The target was the nucleotidyltransferase AbiEii toxin of a type IV toxin-antitoxin system from Granulicella aggregans.

Target sequence (its residues carry no prefix): MDPYDIALCKLKRDNDRDFQDMLFLARTTPFDLEVFEQRYREELRPYLFGSVGEADLTFARWMEAIKEDRGKAED

Starting antibody Fv (H: heavy chain, L: light chain, each numbered sequentially): VH: EVQLVESGGGLVQPGGSLRLSCAASGYTKTILYAHWVRQAPGKGLEWVARVNPILLVPSYNQKFKGRFTLSVDNSKNTAYLQMNSLRAEDTAVYYCARNNLDWWGQGTLVTVSS VL: DIQMTQSPSSLSASVGDRVTITCRSSQSLSSSIINWLVHWYQQKPGKAPKLLIYTISNLASGVPSRFSGSGSGTDFTLTISSLQPEDFATYFCSQLAKLPYTFGQGTKVEIK

Computed backbone of the complex, before any changes:
């Protein structure tokens, strides 16, 4: 499984452990946020019957947290 | 049932300090962000600050950075807003909210007056 | 900062009327899912805001289906298809796409 497949599986489940695993994944691989969003839009989002709004919120929170974590490292 | 309860509001003189608390309870799911939002009497909503309780790095509306400090005590599921050098224009109801501002507490009133 | 400008500032309508409130962002909110974090809130006097619509068009839990949201880019709308007496309130849009998060100035809806 590539890092994006792993991240999408964890996003679908969305618990505290999954969020921390996601941060670890984003820190330890060349994790491109534009690729992650493209993969979310193309590979997971179309198949989320009845829960797209909640998944979009989770995805947005995870993207923001990864950016926030990366901003810490740059300073 | 999820509940957010603010406390610590009251009357304070200009230049004074006050610490607000937001205790959270009843959670059965991931809580990613804690926020403070304020509303002056008869006015609109103004976002103050947020913190992710896992990353522990707060973000502030630049208007308040340096005077207001957001912190978290994860052992108590409580977020704090330390407000210093208070001014009359800081008079407002202060709400805490979670994640994407989807759940709000009842608010606590802060009045800054001589 | 992204400014959110609501229109109208207030309106009066009768029970059963269709009401539309608009919100315009000072920057386009269309290129990424995080830019879709445009939300609508209802606030009654003396109460905290209540989430009605999240992520442009999704109905929050327990919110009646007469409420709906739409929009893209810079233009967003909240629609109440058939106004009810309990809908007397002030409505706010918000953006949570870029810090600092910002709200529209509010639209007060009065029932004739």
């Amino acid at each position: 499984m590539d890092p994006y497949d792993i991240a999408l599986c964890k996003l679908k489940r969305d618990n505290d452990r999954d969020f921390q695993d996601m941060l670890f994944l984003a820190r330890t691989t060349p994790f491109d946020l534009e690729v992650f969003e493209q993969r979310y839009r193309e590979e997971l989002r179309p198949y989320l019957f009845g829960s797209v709004g909640e998944a979009d919120l989770t995805f947005a929170r995870w993207m923001e947290a990864i950016k926030e974590d990366r901003g810490k490292a740059e300073d | 049932e999820v509940q957010l309860v603010e406390s610590g509001g009251g009357l304070v003189q200009p230049g004074g300090s006050l610490r607000l608390s937001c205790a959270a309870s009843g959670y059965t799911k991931t809580i990613l962000y804690a926020h403070w939002v304020r509303q002056a009497p008869g006015k609109g909503l103004e976002w103050v600050a947020r913190v992710n309780p896992i990353l522990l790095v707060p973000s502030y509306n630049q208007k308040f950075k340096g005077r207001f400090t957001l912190s978290v005590d994860n052992s108590k599921n409580t977020a704090y807003l330390q407000m210093n050098s208070l001014r009359a224009e800081d008079t407002a109801v202060y709400y805490c909210a979670r994640n994407n501002l989807d759940w709000w507490g009842q608010g606590t009133l802060v009045t800054v007056s001589s | 900062d992204i400014q959110m400008t609501q229109s109208p500032s207030s309106l009066s309508a009768s029970v059963g009327d269709r009401v539309t409130i608009t919100c315009r962002s000072s920057q386009s909110l269309s290129s990424s899912i995080i830019n879709w974090l445009v939300h609508w809130y209802q606030q009654k006097p003396g109460k905290a805001p209540k989430l009605l619509i999240y992520t442009i068009s999704n109905l929050a839990s327990g919110v009646p289906s007469r409420f709906s949201g739409s929009g893209s880019g810079t233009d967003f709308t909240l629609t109440i298809s058939s106004l009810q007496p309990e809908d007397f309130a002030t409505y706010f849009c918000s953006q949570l796409a870029k810090l600092p998060y910002t709200f529209g100035q509010g639209t007060k809806v009065e029932i004739k």

All structures and binding effects described here were computed rather than measured, and remain predictions.

The first variant, H:S59N + L:I33R, had much weaker predicted binding than the starting design and was dropped. H:S59 had only grazed E68, whereas L:I33 had nestled among E37, Y40, R41, D56 and F59, with a backbone hydrogen bond to E37. The variant could not be placed reliably. An arginine may suit this partly hydrophobic site poorly, especially beside R41, but neither swap was tested alone.

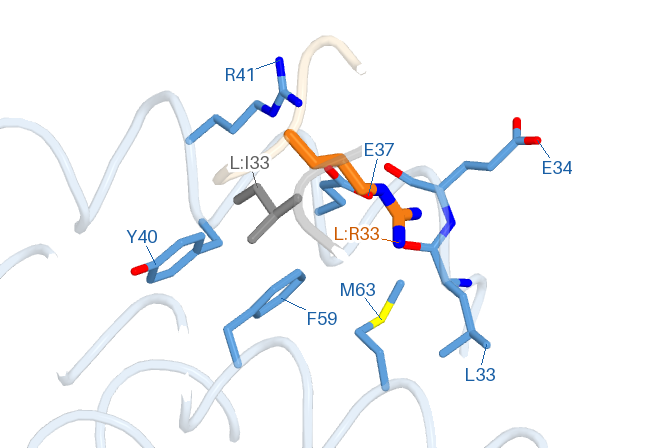
L:I33R, laid onto the earlier design's pose near E37, Y40, R41 and F59, with the old side chain gray, the new one orange and target residues blue. The close-ups each come from a single predicted structure, whose polar contacts are dashed; some don't hold up in repeat predictions, and the text doesn't count them.

H:Y33F + L:N58A decreased predicted affinity relative to the start. H:Y33, in CDR-H1, had hydrogen-bonded to E68, while L:N58 had little more than brushed G53. No dependable pose emerged, but phenylalanine lacks the tyrosine hydroxyl, so loss of the bond to E68 was a plausible cause.

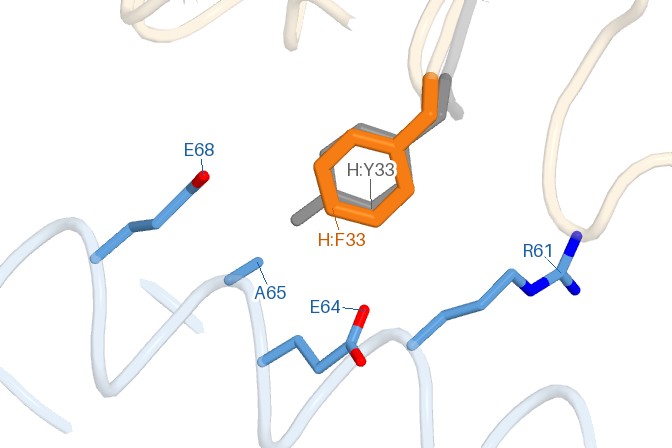
H:Y33F beside R61, E64, A65 and E68.

H:T30L + H:Y33R was predicted to be very harmful, and the starting design was again retained. The pair removed the hydroxyls of H:T30, which had hydrogen-bonded to D16, and H:Y33, which had bonded to E68. Arginine could in principle pair with E68, but it would also lie near R61. Without a trustworthy pose, the two effects could not be separated.

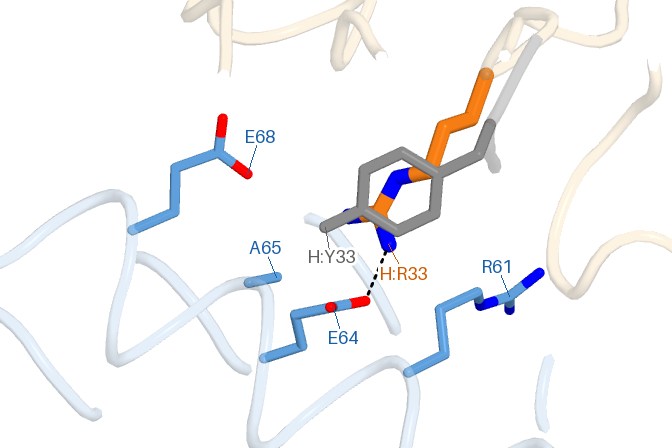
H:Y33R with R61, E64, A65 and E68.

With L:S32G + L:I33T, predicted binding was weaker than at the start. Both residues lost their hydrogen bonds to E37, and the threonine made only glancing contact with E37, R41 and R45 in place of isoleucine's extensive packing. L:W36 also slipped off R41. A new hydrogen bond from H:N100 to R61 did not make up for this, suggesting that the smaller side chains loosened the grip of CDR-L1.

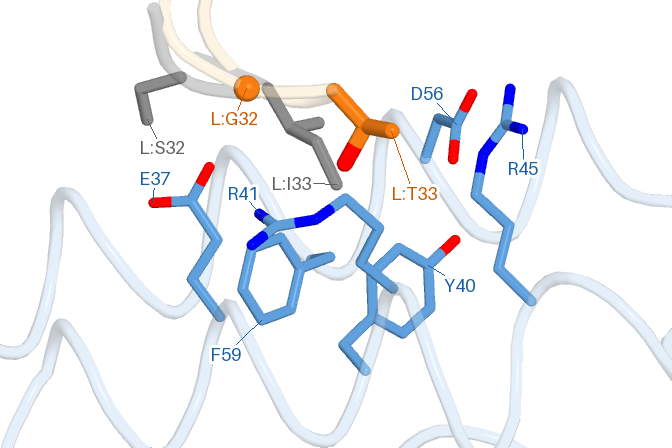
L:S32G + L:I33T near E37, Y40, R41, D56 and F59.

Predicted affinity fell steeply for H:R50I + H:I54W, which was discarded. In CDR-H2, H:R50 had formed salt bridges with E64 and E68, and H:I54 had rested against F19 and Q20. The variant's pose was uncertain. Isoleucine cannot balance the two glutamates, a likely cost, although the bulky tryptophan may also have contributed.

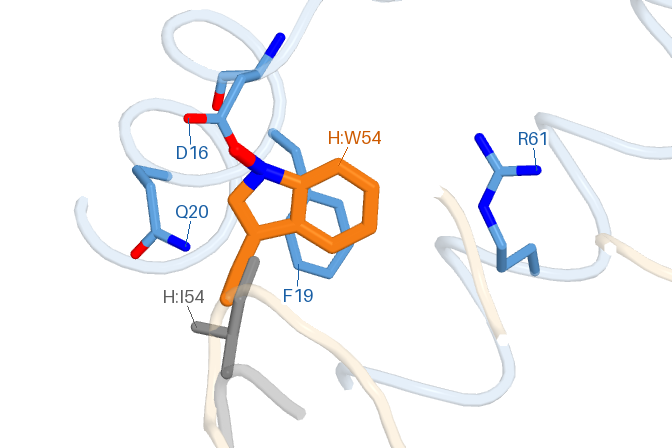
H:I54W next to D16, F19, Q20 and R61.

H:Y33W + L:S31P increased predicted affinity and became the best design so far. Tryptophan kept a hydrogen bond to E68 and added packing against R61, E64 and E68, as suits a broad ring with an NH donor. L:P31 made a backbone hydrogen bond to R41, which the serine had scarcely reached, and H:N52 gained a bond to E68. Either swap could have supplied the benefit.

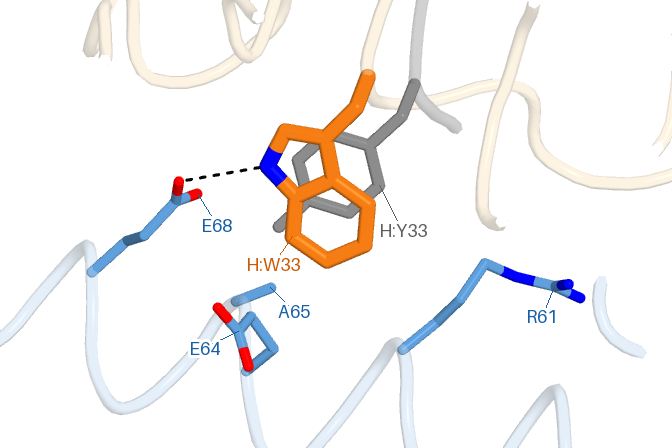
H:Y33W against R61, E64, A65 and E68.

H:W33L + H:I54F gave far weaker predicted binding than that design and was not kept. Leucine offered neither the ring that had covered R61 and E64 nor a donor for E68, while phenylalanine replaced the isoleucine touching F19. No convincing pose was obtained, so blaming the leucine remained an inference.

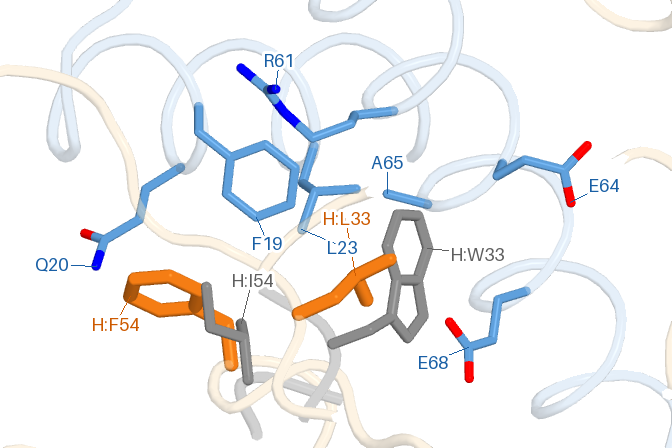
H:W33L + H:I54F with F19, Q20, R61, E64 and E68.

H:T30S + L:Y54R was predicted to be harmful and was set aside. H:T30 had packed on F19 and bonded to the backbone of N15 and D16; the serine bonded to D14 instead. The framework residue L:Y54 had lain across G53, E54 and L57 and bonded to the E54 backbone, but arginine kept only the L57 contact. CDR-L1 also lost its hydrogen bonds to E37 and R41, suggesting a disturbance beyond the swapped sites.

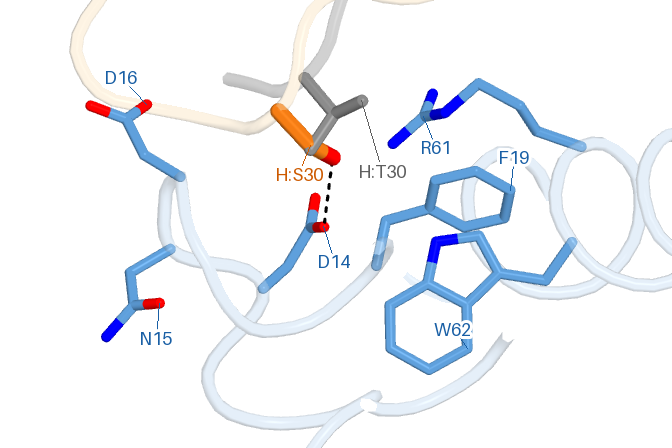
H:T30S among D14, N15, D16 and F19.

The single swap H:D102Q strengthened predicted binding and was carried forward. The aspartate in CDR-H3 had hardly contacted R61, whereas glutamine hydrogen-bonded to it and packed on L57. L:Y54 also gained a bond to E54. Reach apparently mattered more here than a charge opposite to the arginine's, and removing a negative charge may also have suited this acid-rich surface.

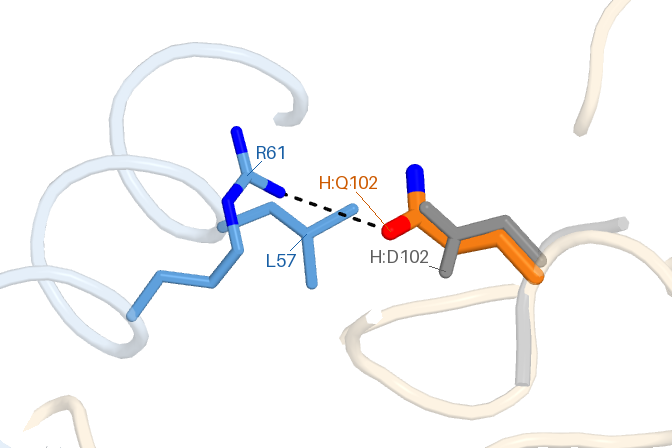
H:D102Q beside L57 and R61.

H:N100F raised predicted affinity again, giving a new best design so far. The asparagine had touched L57 and R61 and hydrogen-bonded to R61; phenylalanine gave up that bond and packed on A60 and R61. H:N99 lost contact with R61, and H:Q102 with L57. Covering the small alanine and the arginine side chain with an aromatic ring seemed to outweigh these losses.

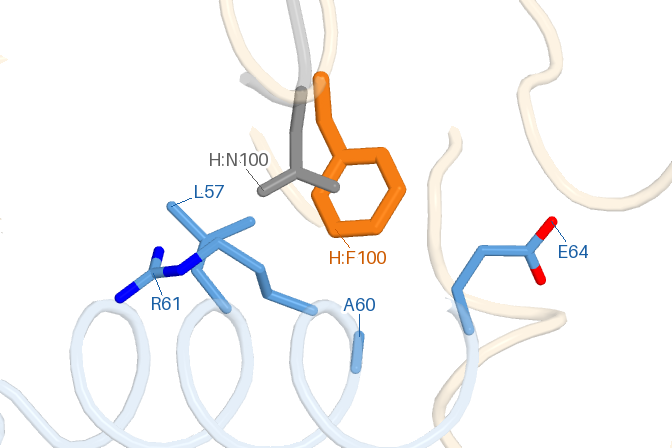
H:N100F with L57, A60, R61 and E64.

For H:N52R + L:N58Q, predicted binding was much weaker, and neither swap was retained. H:N52 had hydrogen-bonded to E68, while L:N58 was only marginally in contact with G53. The modelling did not settle on a pose. A long arginine may have crowded the space around E68, already occupied by H:W33 and H:R50, despite its complementary charge.

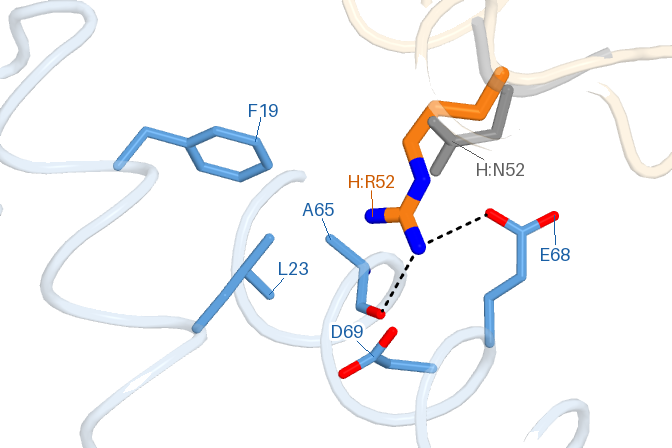
H:N52R near A65, E68 and D69.

L:W36K was predicted to be harmless but brought no gain, so the tryptophan stayed. Its packing on R41 and R45 gave way to a positive charge close to R45, while L:S32 lost its bond to E37 and L:I34 its contact with E64. The contacts did not explain why these changes cost so little.

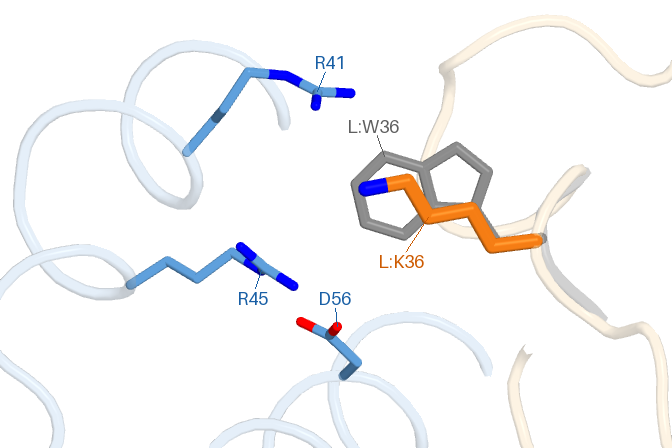
L:W36K beside R41, R45 and D56.

H:I54P + H:F100G sharply decreased predicted affinity against the best design so far. H:I54 had packed on F19, and H:F100 on A60 and R61. The variant had no reliable pose. Glycine removed the ring altogether and proline restricted the CDR-H2 backbone, either of which could have been damaging.

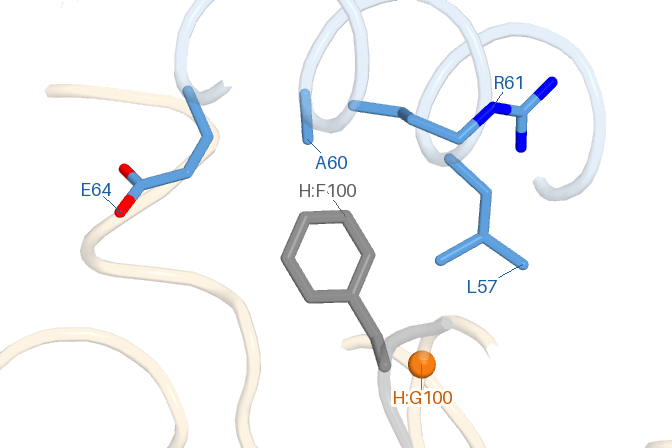
H:F100G, laid onto the earlier design's pose, with L57, A60, R61 and E64.

H:W33Y + H:F100N, which restored both starting residues, was predicted to be strongly harmful and was dropped. Tyrosine hydrogen-bonded to E68 and the A65 backbone, but did not cover R61 and E64 as tryptophan had. Asparagine regained its bond to R61 and left A60 bare, and H:T30 shifted its bonding from D16 to D14. Hydrogen bonds seemed a poor substitute for the lost aromatic packing.

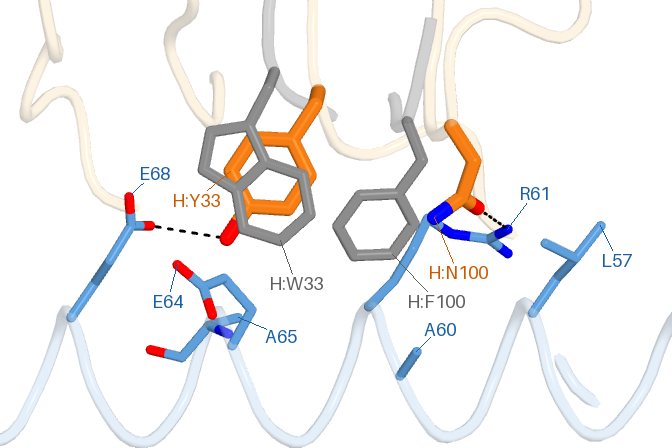
H:W33Y + H:F100N along L57, A60, R61, E64, A65 and E68.

On its own, H:W33Q weakened predicted binding, leaving tryptophan in place. Glutamine hydrogen-bonded to E64 but lost the bond to E68 and the packing on R61, E64, A65 and E68. H:N52 also let go of E68. A flexible polar side chain apparently could not replace a ring bearing a donor.

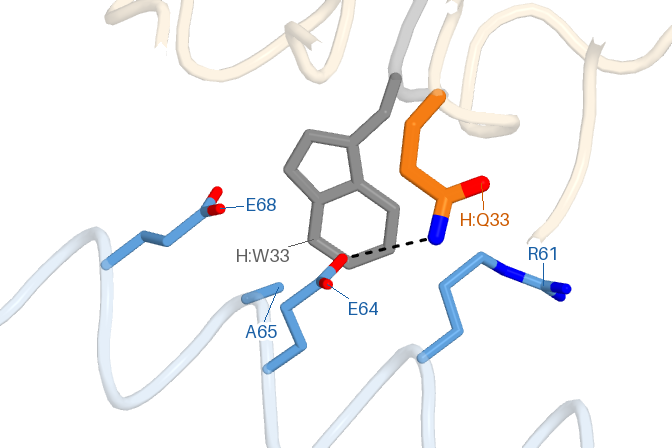
H:W33Q with R61, E64, A65 and E68.

Predicted affinity was essentially unchanged by H:W33Y + L:P31D, and the best design so far stood. This time tyrosine packed on E64 and E68 while bonding to E68 and the A65 backbone. L:D31 preserved the hydrogen bond to R41, a backbone contact that did not require proline. Unless the aspartate masked a loss, tyrosine was acceptable with H:F100 present, which pointed to H:F100N as the main liability in the earlier double reversion.

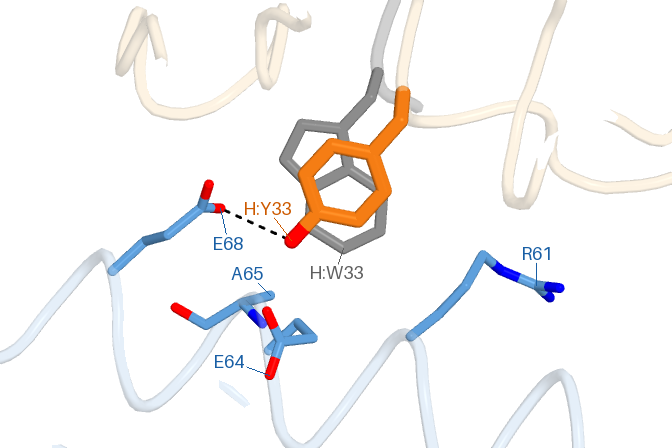
H:W33Y beside R61, E64, A65 and E68.

H:I31N + H:I54Y was predicted to be helpful and was adopted. H:I31 had made no lasting contact, whereas asparagine hydrogen-bonded to both D16 and R61 and packed on F19. Tyrosine extended the contact at H:54 from F19 to Q20 and L23. H:K29 gained contact with D14, though it also came near the like-charged R61, and H:N52 lost its bond to E68. Both swaps added contacts, so neither could be credited alone.

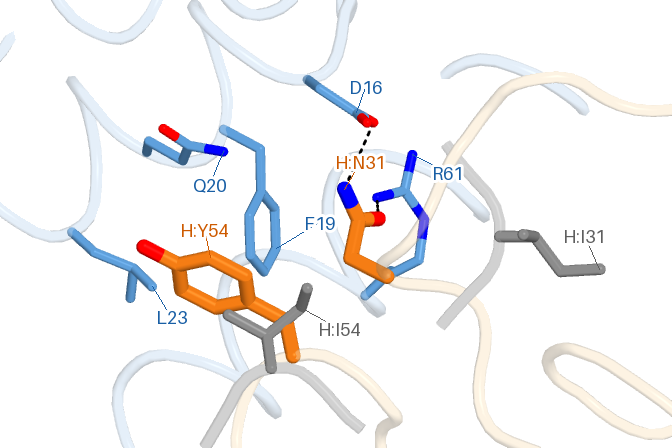
H:I31N + H:I54Y with D16, F19, Q20, L23 and R61.

This variant was the best overall, with much stronger predicted binding than the start and a confidently modelled interface. It carried H:I31N + H:Y33W + H:I54Y + H:N100F + H:D102Q + L:S31P.

Final sequence: VH: EVQLVESGGGLVQPGGSLRLSCAASGYTKTNLWAHWVRQAPGKGLEWVARVNPYLLVPSYNQKFKGRFTLSVDNSKNTAYLQMNSLRAEDTAVYYCARNFLQWWGQGTLVTVSS VL: DIQMTQSPSSLSASVGDRVTITCRSSQSLSPSIINWLVHWYQQKPGKAPKLLIYTISNLASGVPSRFSGSGSGTDFTLTISSLQPEDFATYFCSQLAKLPYTFGQGTKVEIK

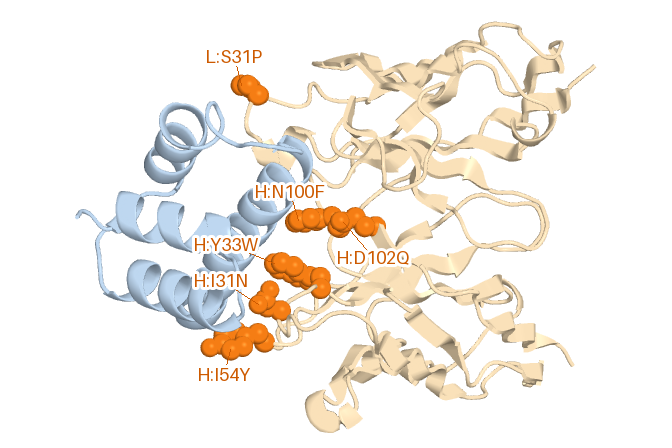
The whole final complex, with the target pale blue, the binder pale orange and side chains that differ from the start as orange spheres.

Overall, the predictions favored aromatic packing on the helical stretch from L57 to E68, supported by well-placed polar groups. The clearest evidence came from single swaps: phenylalanine at H:100 over A60 and R61, glutamine rather than aspartate at H:102 near L57 and R61, and tryptophan rather than glutamine at H:33. That position appeared to need a ring that could also donate a hydrogen bond to E68, with tyrosine a possible alternative.

Paired swaps suggested, less firmly, keeping H:R50 for E64 and E68, H:T30 and H:N31 for D16, H:Y54 over F19, Q20 and L23, and L:Y54 along G53, E54 and L57. In CDR-L1 they favored L:S32 bonded to E37 and the hydrophobic L:I33 against Y40 and F59, whereas L:31 and L:36 appeared more tolerant. The predictions argued against shrinking H:33, H:100 or L:I33, and against adding arginine merely because acidic residues lay nearby: every variant that introduced one, always alongside another swap, had weaker predicted binding.